Reshaping a nanobody against a Streptomycetaceae helicase

The target is a helicase from Streptomycetaceae, possibly a single domain of it: MRADRWTLTLAAAASREREGHLTVPRKHVEVVEHGGEAHEVKLGVARANARQRRATLAPERLDALTALGMRW

The starting binder is a nanobody, numbered sequentially along its chain: EVQLVESGGGTVQPGGSLRLSCEVSGTISGIIAIGWDRQAPGKQRELVATIISDIPTVYADSVKGRFAISRDKDKNTVYLEMNNLKPEDTAVYYCDVFRRSPRKGYYVTSWGQGTQVTVSS

The two are predicted to dock like this:
């Protein structure tokens, strides 16, 4: 199952609320429940991929991740 | 436990406006996102607008510039102002919150029973 944009954003917000940052290990998985289903979001991989590909991110996506505490 | 009560739905003509309200009560500590999603018959539930702490409000592309979400923390109420409504906006609109569940130990969404919005000529 592929996490959509909004499920990934919620996972990032949850990690930030709990830890105060988004600097998570590549192996980190954040569990969030949406629509009555638990999703195991591979947040560490998603973070690493976003940092690697930052030049191709839409400006709105870059700004949202930065506001959530992404360090580029 | 959180309780969510949506109101303000109805039937309007294309180009019309509606204002939805959501009263949030119960255990409101730990809420990190609050907003609206919607579901049209036979379609998946989709994000409409959400407020997440310390970031710009998130809107679905289809409603950007027409809808505005706002929050009154003194009254624990969230509003969705919907302008220039189109037939494709017809759906049940749900207020939802995202918070840590003490029982489950992870973060969950909770939603109300929804309010119907119908845009028809």

All the structures and binding effects described here are predicted by computer, and none has been measured in a laboratory.

The first mutant combines I32L in CDR1 with S53D and V58I in CDR2, and it ranks about level with the starting design. The binder's Leu32 lies against the target's Ala13, Ala14 and Glu17, just as isoleucine does, while Asp53 finds no lasting partner. The longer Ile58 reaches the target's Trp6, but the binder's Tyr107 lets go of Glu17. Gains and losses may simply cancel, and the starting design remains the running best.

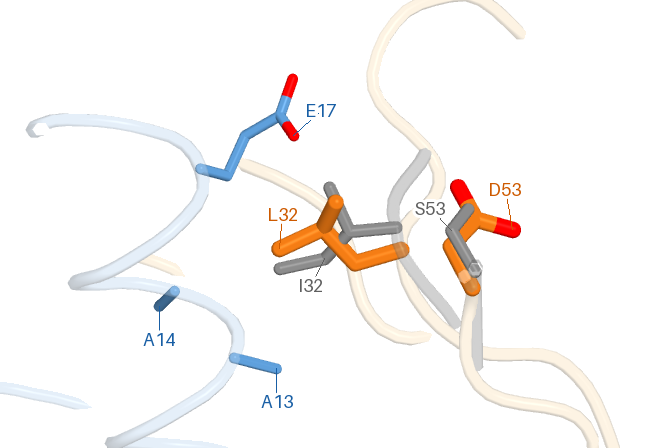
I32L and S53D, with old side chains in gray, new ones in orange and the target's Ala13, Ala14 and Glu17 in blue. Each close-up shows one of several predicted models, with close polar atoms joined by dashes; the text follows the consensus of the predictions, so the two can differ.

Next come P56R, F98N and Y107D, and the predicted effect is strongly negative. No reliable binding arrangement emerges. In the running best, the binder's Phe98 covers the target's Leu10, Ala14 and Val32, and its Tyr107 also rests on Ala14. Putting small polar groups in place of both rings probably leaves this greasy patch poorly covered.

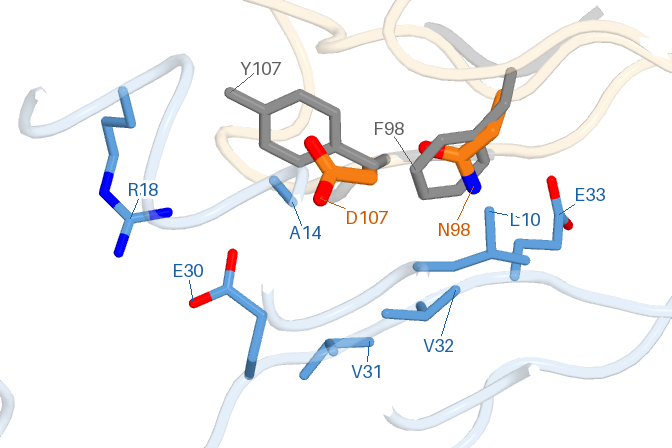
Y107D and F98N, shown with target residues including Leu10, Ala14, Val32 and Glu33.

A mutant carrying I52P, I55L and K104G ranks lower, and its position on the target is uncertain. Glycine cannot make the salt bridge that the binder's Lys104 forms with the target's Glu33. Proline may also distort CDR2, where Ile55 normally meets the target's Ala67 and Leu68, but the blame cannot be divided.

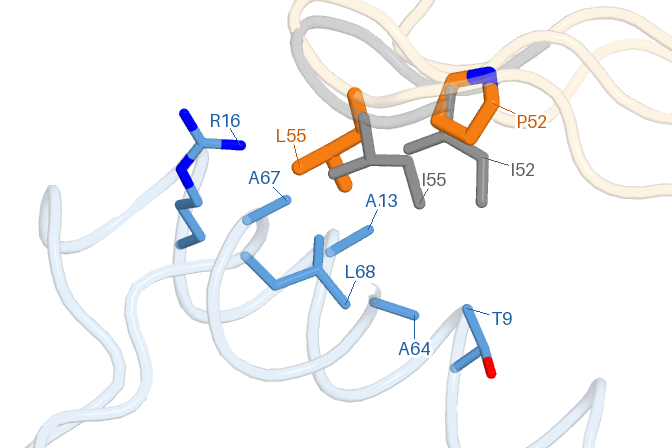
I55L and I52P laid onto the earlier design's pose, near the target's Thr9, Ala13, Ala67 and Leu68.

With D54G, P56V and R100P, the ranking hardly moves. The binder's Asp54 and Arg100 only graze the target to begin with, so there is little to lose. Val56 adds a contact with the target's Ala64, while the binder's Ile55 slips off Leu68 and its Phe98 off Ala14. The running best stays as it is.

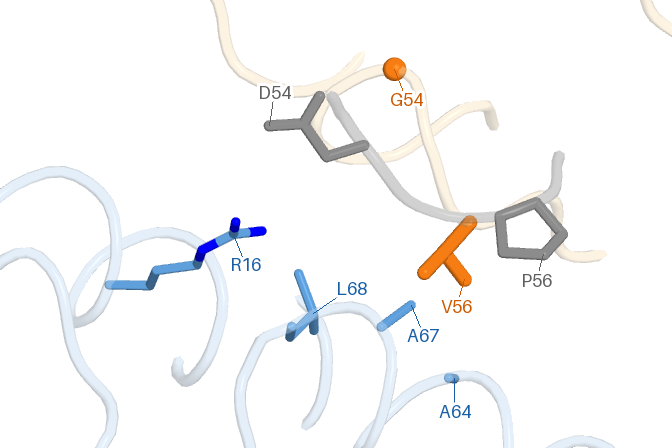
P56V and D54G beside the target's Arg16, Ala64, Ala67 and Leu68.

The combination of I52A, I55V and Y106A is predicted to bind much more weakly, and it cannot be placed with confidence. Each replacement shrinks a side chain. The binder's Ile55 has been touching the target's Ala67 and Leu68, and its Tyr106 the target's Val31 and Glu33, so packing is plausibly thinned in separate places at once.

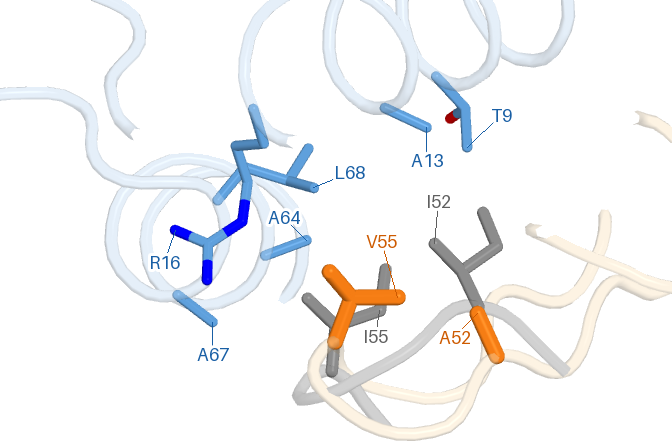
I55V and I52A, with the target's Thr9, Ala13, Ala67 and Leu68 among the residues drawn.

D54S, I55T and R100E together underperform in silico, again without a dependable model of the complex. Changing the binder's positions 54 and 100 was tolerated earlier, though with different residues. That casts some suspicion on Thr55, which offers a hydroxyl to the target's nonpolar Ala67 and Leu68.

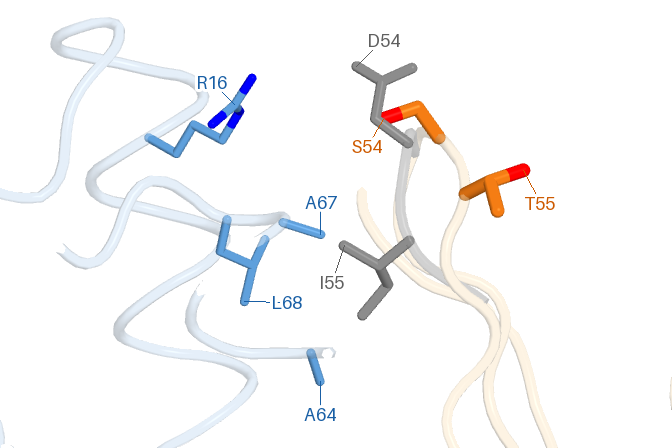
I55T and D54S near the target's Arg16, Ala64, Ala67 and Leu68.

For I52V, Y107T and T109I, the predicted effect is sharply negative, and no convincing pose appears. The binder's Tyr107 and Thr109 both pair their backbones with the target's Glu33, which lies in a strand. Isoleucine at 109 adds bulk and removes a hydroxyl that bonds to the same backbone, which may upset the pairing.

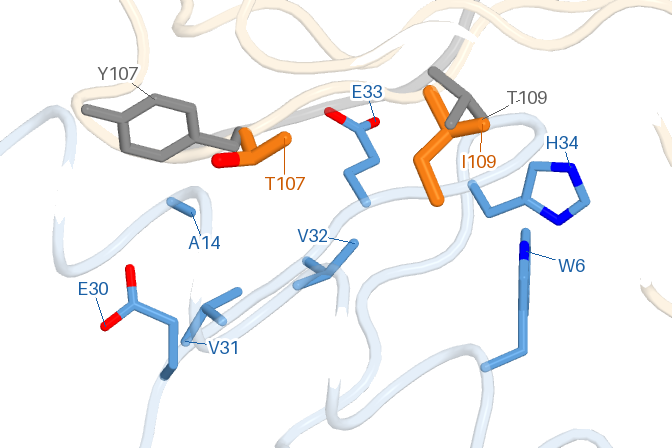
Y107T and T109I alongside the target's Ala14 and the strand from Val31 to His34.

P102R, Y107V and T109S, all in CDR3, yield a mutant that ranks far higher. The binder's Val107 keeps the backbone bond to the target's Glu33 and the contact with Ala14, although it gives up Glu17. Ser109 preserves threonine's bonds to Glu33, adds one to the backbone of Gly35 and settles against His34. The binder's Asp37 and Asp96 now hydrogen bond to that histidine too, while Arg102 has no consistent contact.

A reasonable inference is that smaller side chains let CDR3 sit more snugly along the target's strand, with valine well suited to an extended backbone. All three replacements carry forward into the new running best.

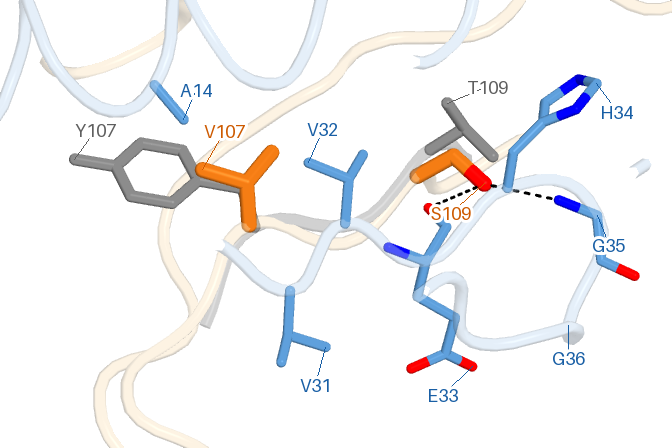
Y107V and T109S with the target's Ala14 and residues Val31 through Gly36.

Against this design, V58I, R100K and Y106H are predicted to weaken binding greatly. In the running best, the binder's Arg100 now forms salt bridges with the target's Glu17 and Glu30 and a hydrogen bond to the backbone of Ala14. Lysine, lacking arginine's broad, branched tip, merely leans on Glu17. His106 gains a hydrogen bond to the target's Glu33 and Ile58 reaches Thr9, but these apparently do not cover the losses, which include the salt bridge from the binder's Lys104.

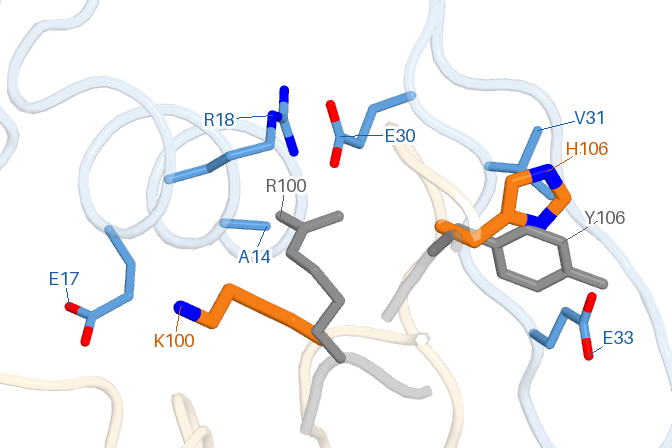
R100K and Y106H, drawn with the target's Ala14, Glu17, Arg18, Glu30, Val31 and Glu33.

The mutant with D96E, F98M and V108K falls far below the running best. The binder's longer Glu96 bonds to the backbone of the target's Gly35 instead of to His34. Met98 still touches the target's Leu10 and His34 but misses Val32, perhaps because a flexible chain fills that space less well than a flat ring. Lys108 only brushes the target's Glu33, so opposite charges alone do not deliver a salt bridge.

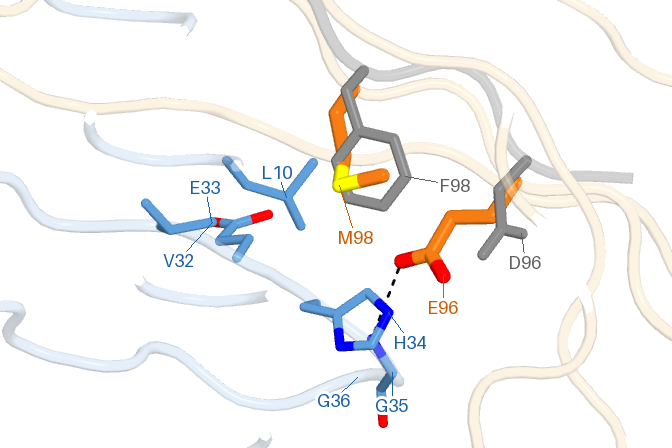
F98M and D96E near the target's Leu10, Val32, His34 and Gly35.

With P56V, V58L and R100Y, the nanobody is predicted to bind more tightly. Its Val56 reaches the target's Ala64 and Leu68, and Leu58 touches Thr9 as well as Trp6. Tyr100 surrenders arginine's salt bridges and lies across the target's Ala14, Glu17 and Arg18, while the binder's Arg102 gains a hydrogen bond to the backbone of Glu17.

Broad packing seems able to stand in for charge pairing here, and tyrosine also removes a positive charge from beside the target's Arg18. The CDR2 replacements may share the credit, and this mutant becomes the running best.

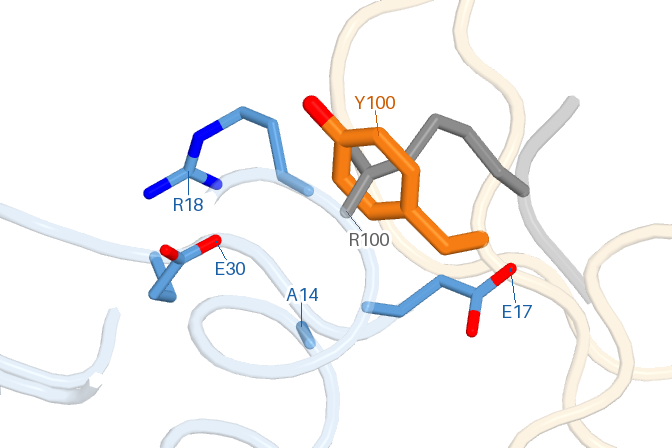
R100Y against the target's Ala14, Glu17, Arg18 and Glu30.

I32L, I55D and V56I have a negative predicted effect. The binder's Leu32 and Ile56 keep the contacts of the residues they replace, whereas Asp55 loses touch with the target's Ala67. Since I32L has already appeared in a neutral mutant, the likeliest cause is the carboxylate at 55, a poor partner for a methyl group.

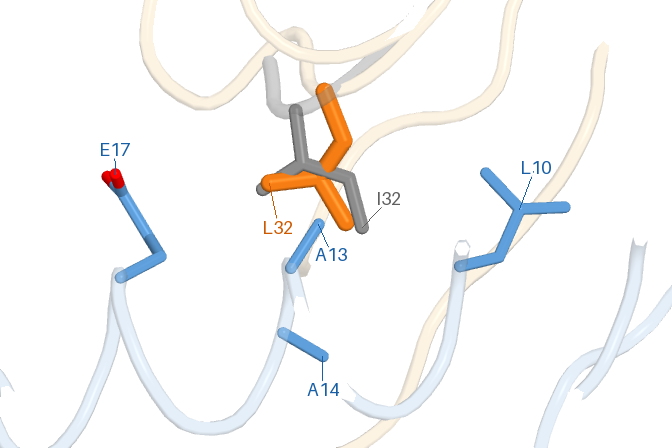
I32L next to the target's Leu10, Ala13, Ala14 and Glu17.

The trio of T50S, I52L and L58Y outperforms the running best in silico. All three converge on the target's Trp6. The binder's Ser50 adds a hydrogen bond to it, Leu52 reaches it while keeping Thr9 and Leu10, and Tyr58 rests against it, though no longer on Thr9. A tryptophan offers both a wide nonpolar face and a hydrogen bond donor, and this set appears to use both. The binder's Asp37 and Asp96 lose their bonds to the target's His34, so those look dispensable. This mutant is the new running best.

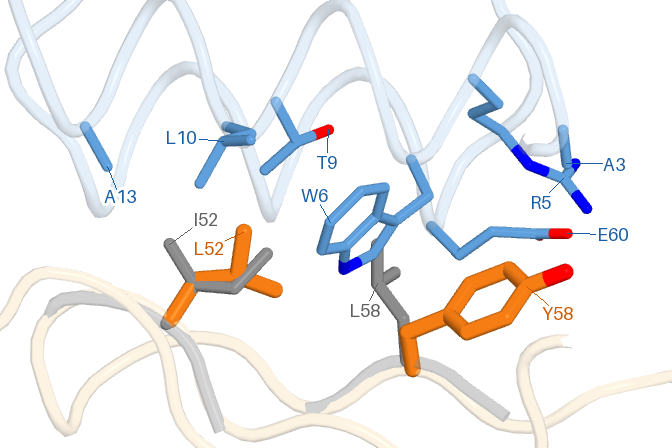
I52L and L58Y around the target's Trp6, Thr9 and Leu10.

S50D, S53V and S109Q send the ranking much lower. Some new contacts look attractive: the binder's Asp50 forms a salt bridge with the target's Arg2, and Val53 meets Ala64 and Leu68. But the whole nanobody shifts, pulling its Ile32 off the target's Ala14 and Glu17 and its Leu52 off Thr9. Gln109 also lacks serine's side-chain bond to the backbone of Glu33. The new contacts seem to come at the expense of the established fit.

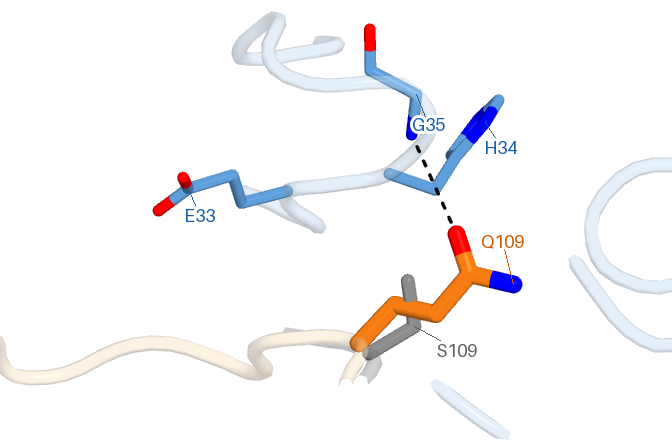
S109Q by the target's Glu33, His34 and Gly35, with the old binder laid onto the new pose.

A mutant bearing G30S, Y58H and Y100L is expected to bind far more weakly. The binder's His58 still touches the target's Trp6, and Leu100 still touches Glu17 and Arg18, though each offers less surface than tyrosine. The binder's Arg102 loses its bond to the backbone of Glu17, while its Lys64 and Lys104 gain salt bridges. These contacts only partly explain so large a drop.

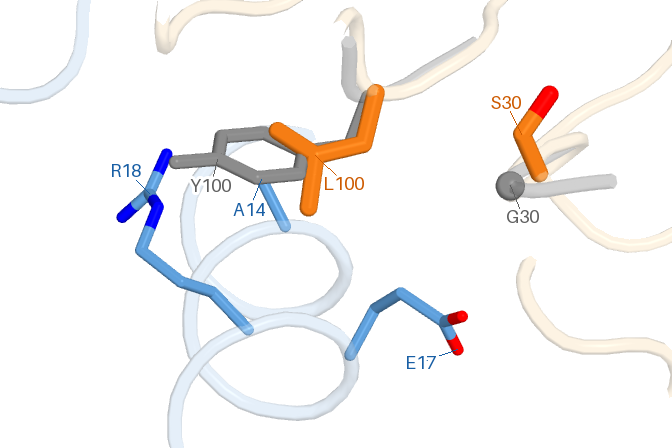
Y100L and G30S near the target's Ala14, Glu17 and Arg18.

G30F, Y100T and V108I underperform by a wide margin in silico. The binder's Phe30 and Ile108 add bulk yet still only skim the target. Thr100 trades packing on the target's Arg18 for a hydrogen bond, and the binder's Trp111 leaves His34. Once again the bond from the binder's Arg102 to Glu17 disappears, suggesting that Tyr100 helps hold this part of CDR3 in place.

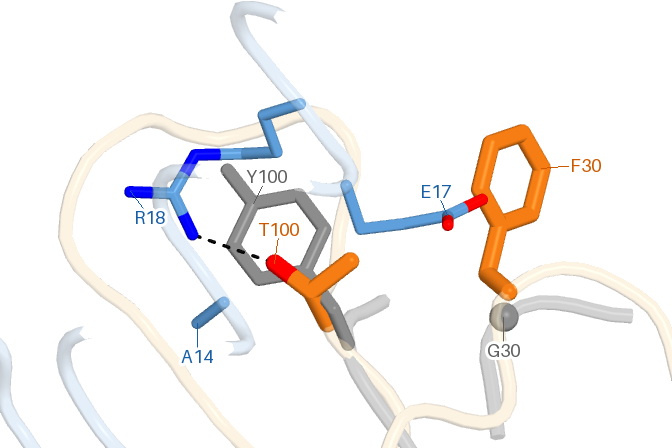
Y100T and G30F with the target's Ala14, Glu17 and Arg18.

The predicted effect of Y58W, D96R and Y100E is also heavily negative. The binder's Trp58 keeps the contact with the target's Trp6, and Arg96 scarcely reaches His34. Glu100 makes a salt bridge with the target's Arg18 but gives up tyrosine's packing and brings a negative charge toward Glu17. The binder's Arg102 and Ser109 each lose a hydrogen bond to the target's backbone, which may add to the cost.

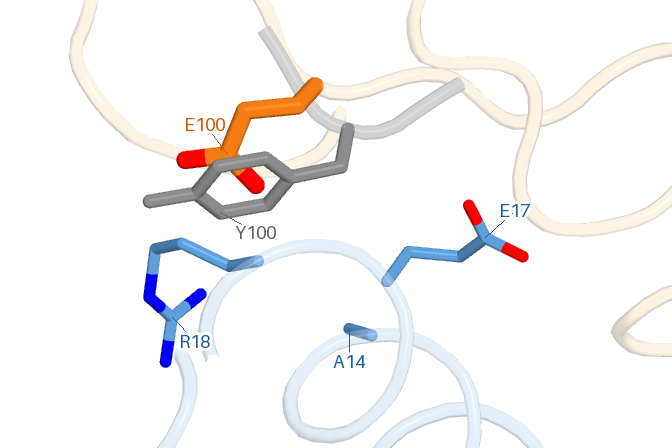
Y100E beside the target's Ala14, Glu17 and Arg18.

L52I, F98M and S109T rank far lower, conservative as they look. The binder's Ile52 keeps leucine's contacts, but Met98 again fails to reach the target's Val32. Thr109 loses the backbone pairing with the target's Glu33. Threonine makes that bond in the starting design, so its trouble here probably depends on the surrounding residues.

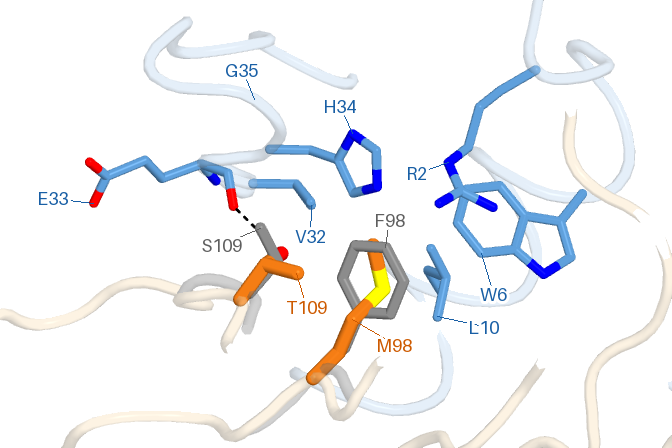
F98M and S109T, shown with target residues including Trp6, Leu10, Val32, Glu33 and His34.

The best design overall is the one reached with T50S, I52L and L58Y. It ranks far above the start and has a confidently predicted interface. Relative to the starting nanobody, it carries T50S, I52L, P56V, V58Y, R100Y, P102R, Y107V and T109S.

Its sequence is: EVQLVESGGGTVQPGGSLRLSCEVSGTISGIIAIGWDRQAPGKQRELVASILSDIVTYYADSVKGRFAISRDKDKNTVYLEMNNLKPEDTAVYYCDVFRYSRRKGYVVSSWGQGTQVTVSS

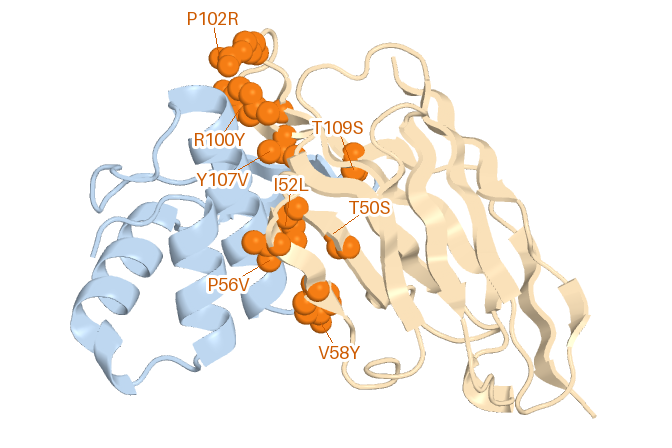
The whole final complex, with the target in pale blue, the binder in pale orange and the side chains that differ from the start as orange spheres.

Because the replacements come in groups, the lessons for single positions are inferences. The predictions favor a binder that pairs its backbone with the target's strand at Val31 and Glu33, using a compact valine at 107 and a small serine at 109. Beside these they favor phenylalanine at 98, spanning the target's Trp6, Leu10, Val32 and His34, and tyrosine at 100, lying over Glu17 and Arg18 while the binder's Arg102 bonds to the backbone of Glu17.

On the target's helices, the preference is mostly for nonpolar packing. The binder's Leu47, Leu52 and Tyr58 surround Trp6, with Ser50 supplying a hydrogen bond. Isoleucine or leucine at 32 covers Ala13 and Ala14, and the binder's Ile55 and Val56 meet Ala64, Ala67 and Leu68.

The predictions discourage polar side chains at the binder's position 55, giving up the rings at 98 and 100, and adding bulk at 109. Nor do they reward chasing salt bridges, since several mutants gain one and still rank far lower as packing or backbone bonds slip away.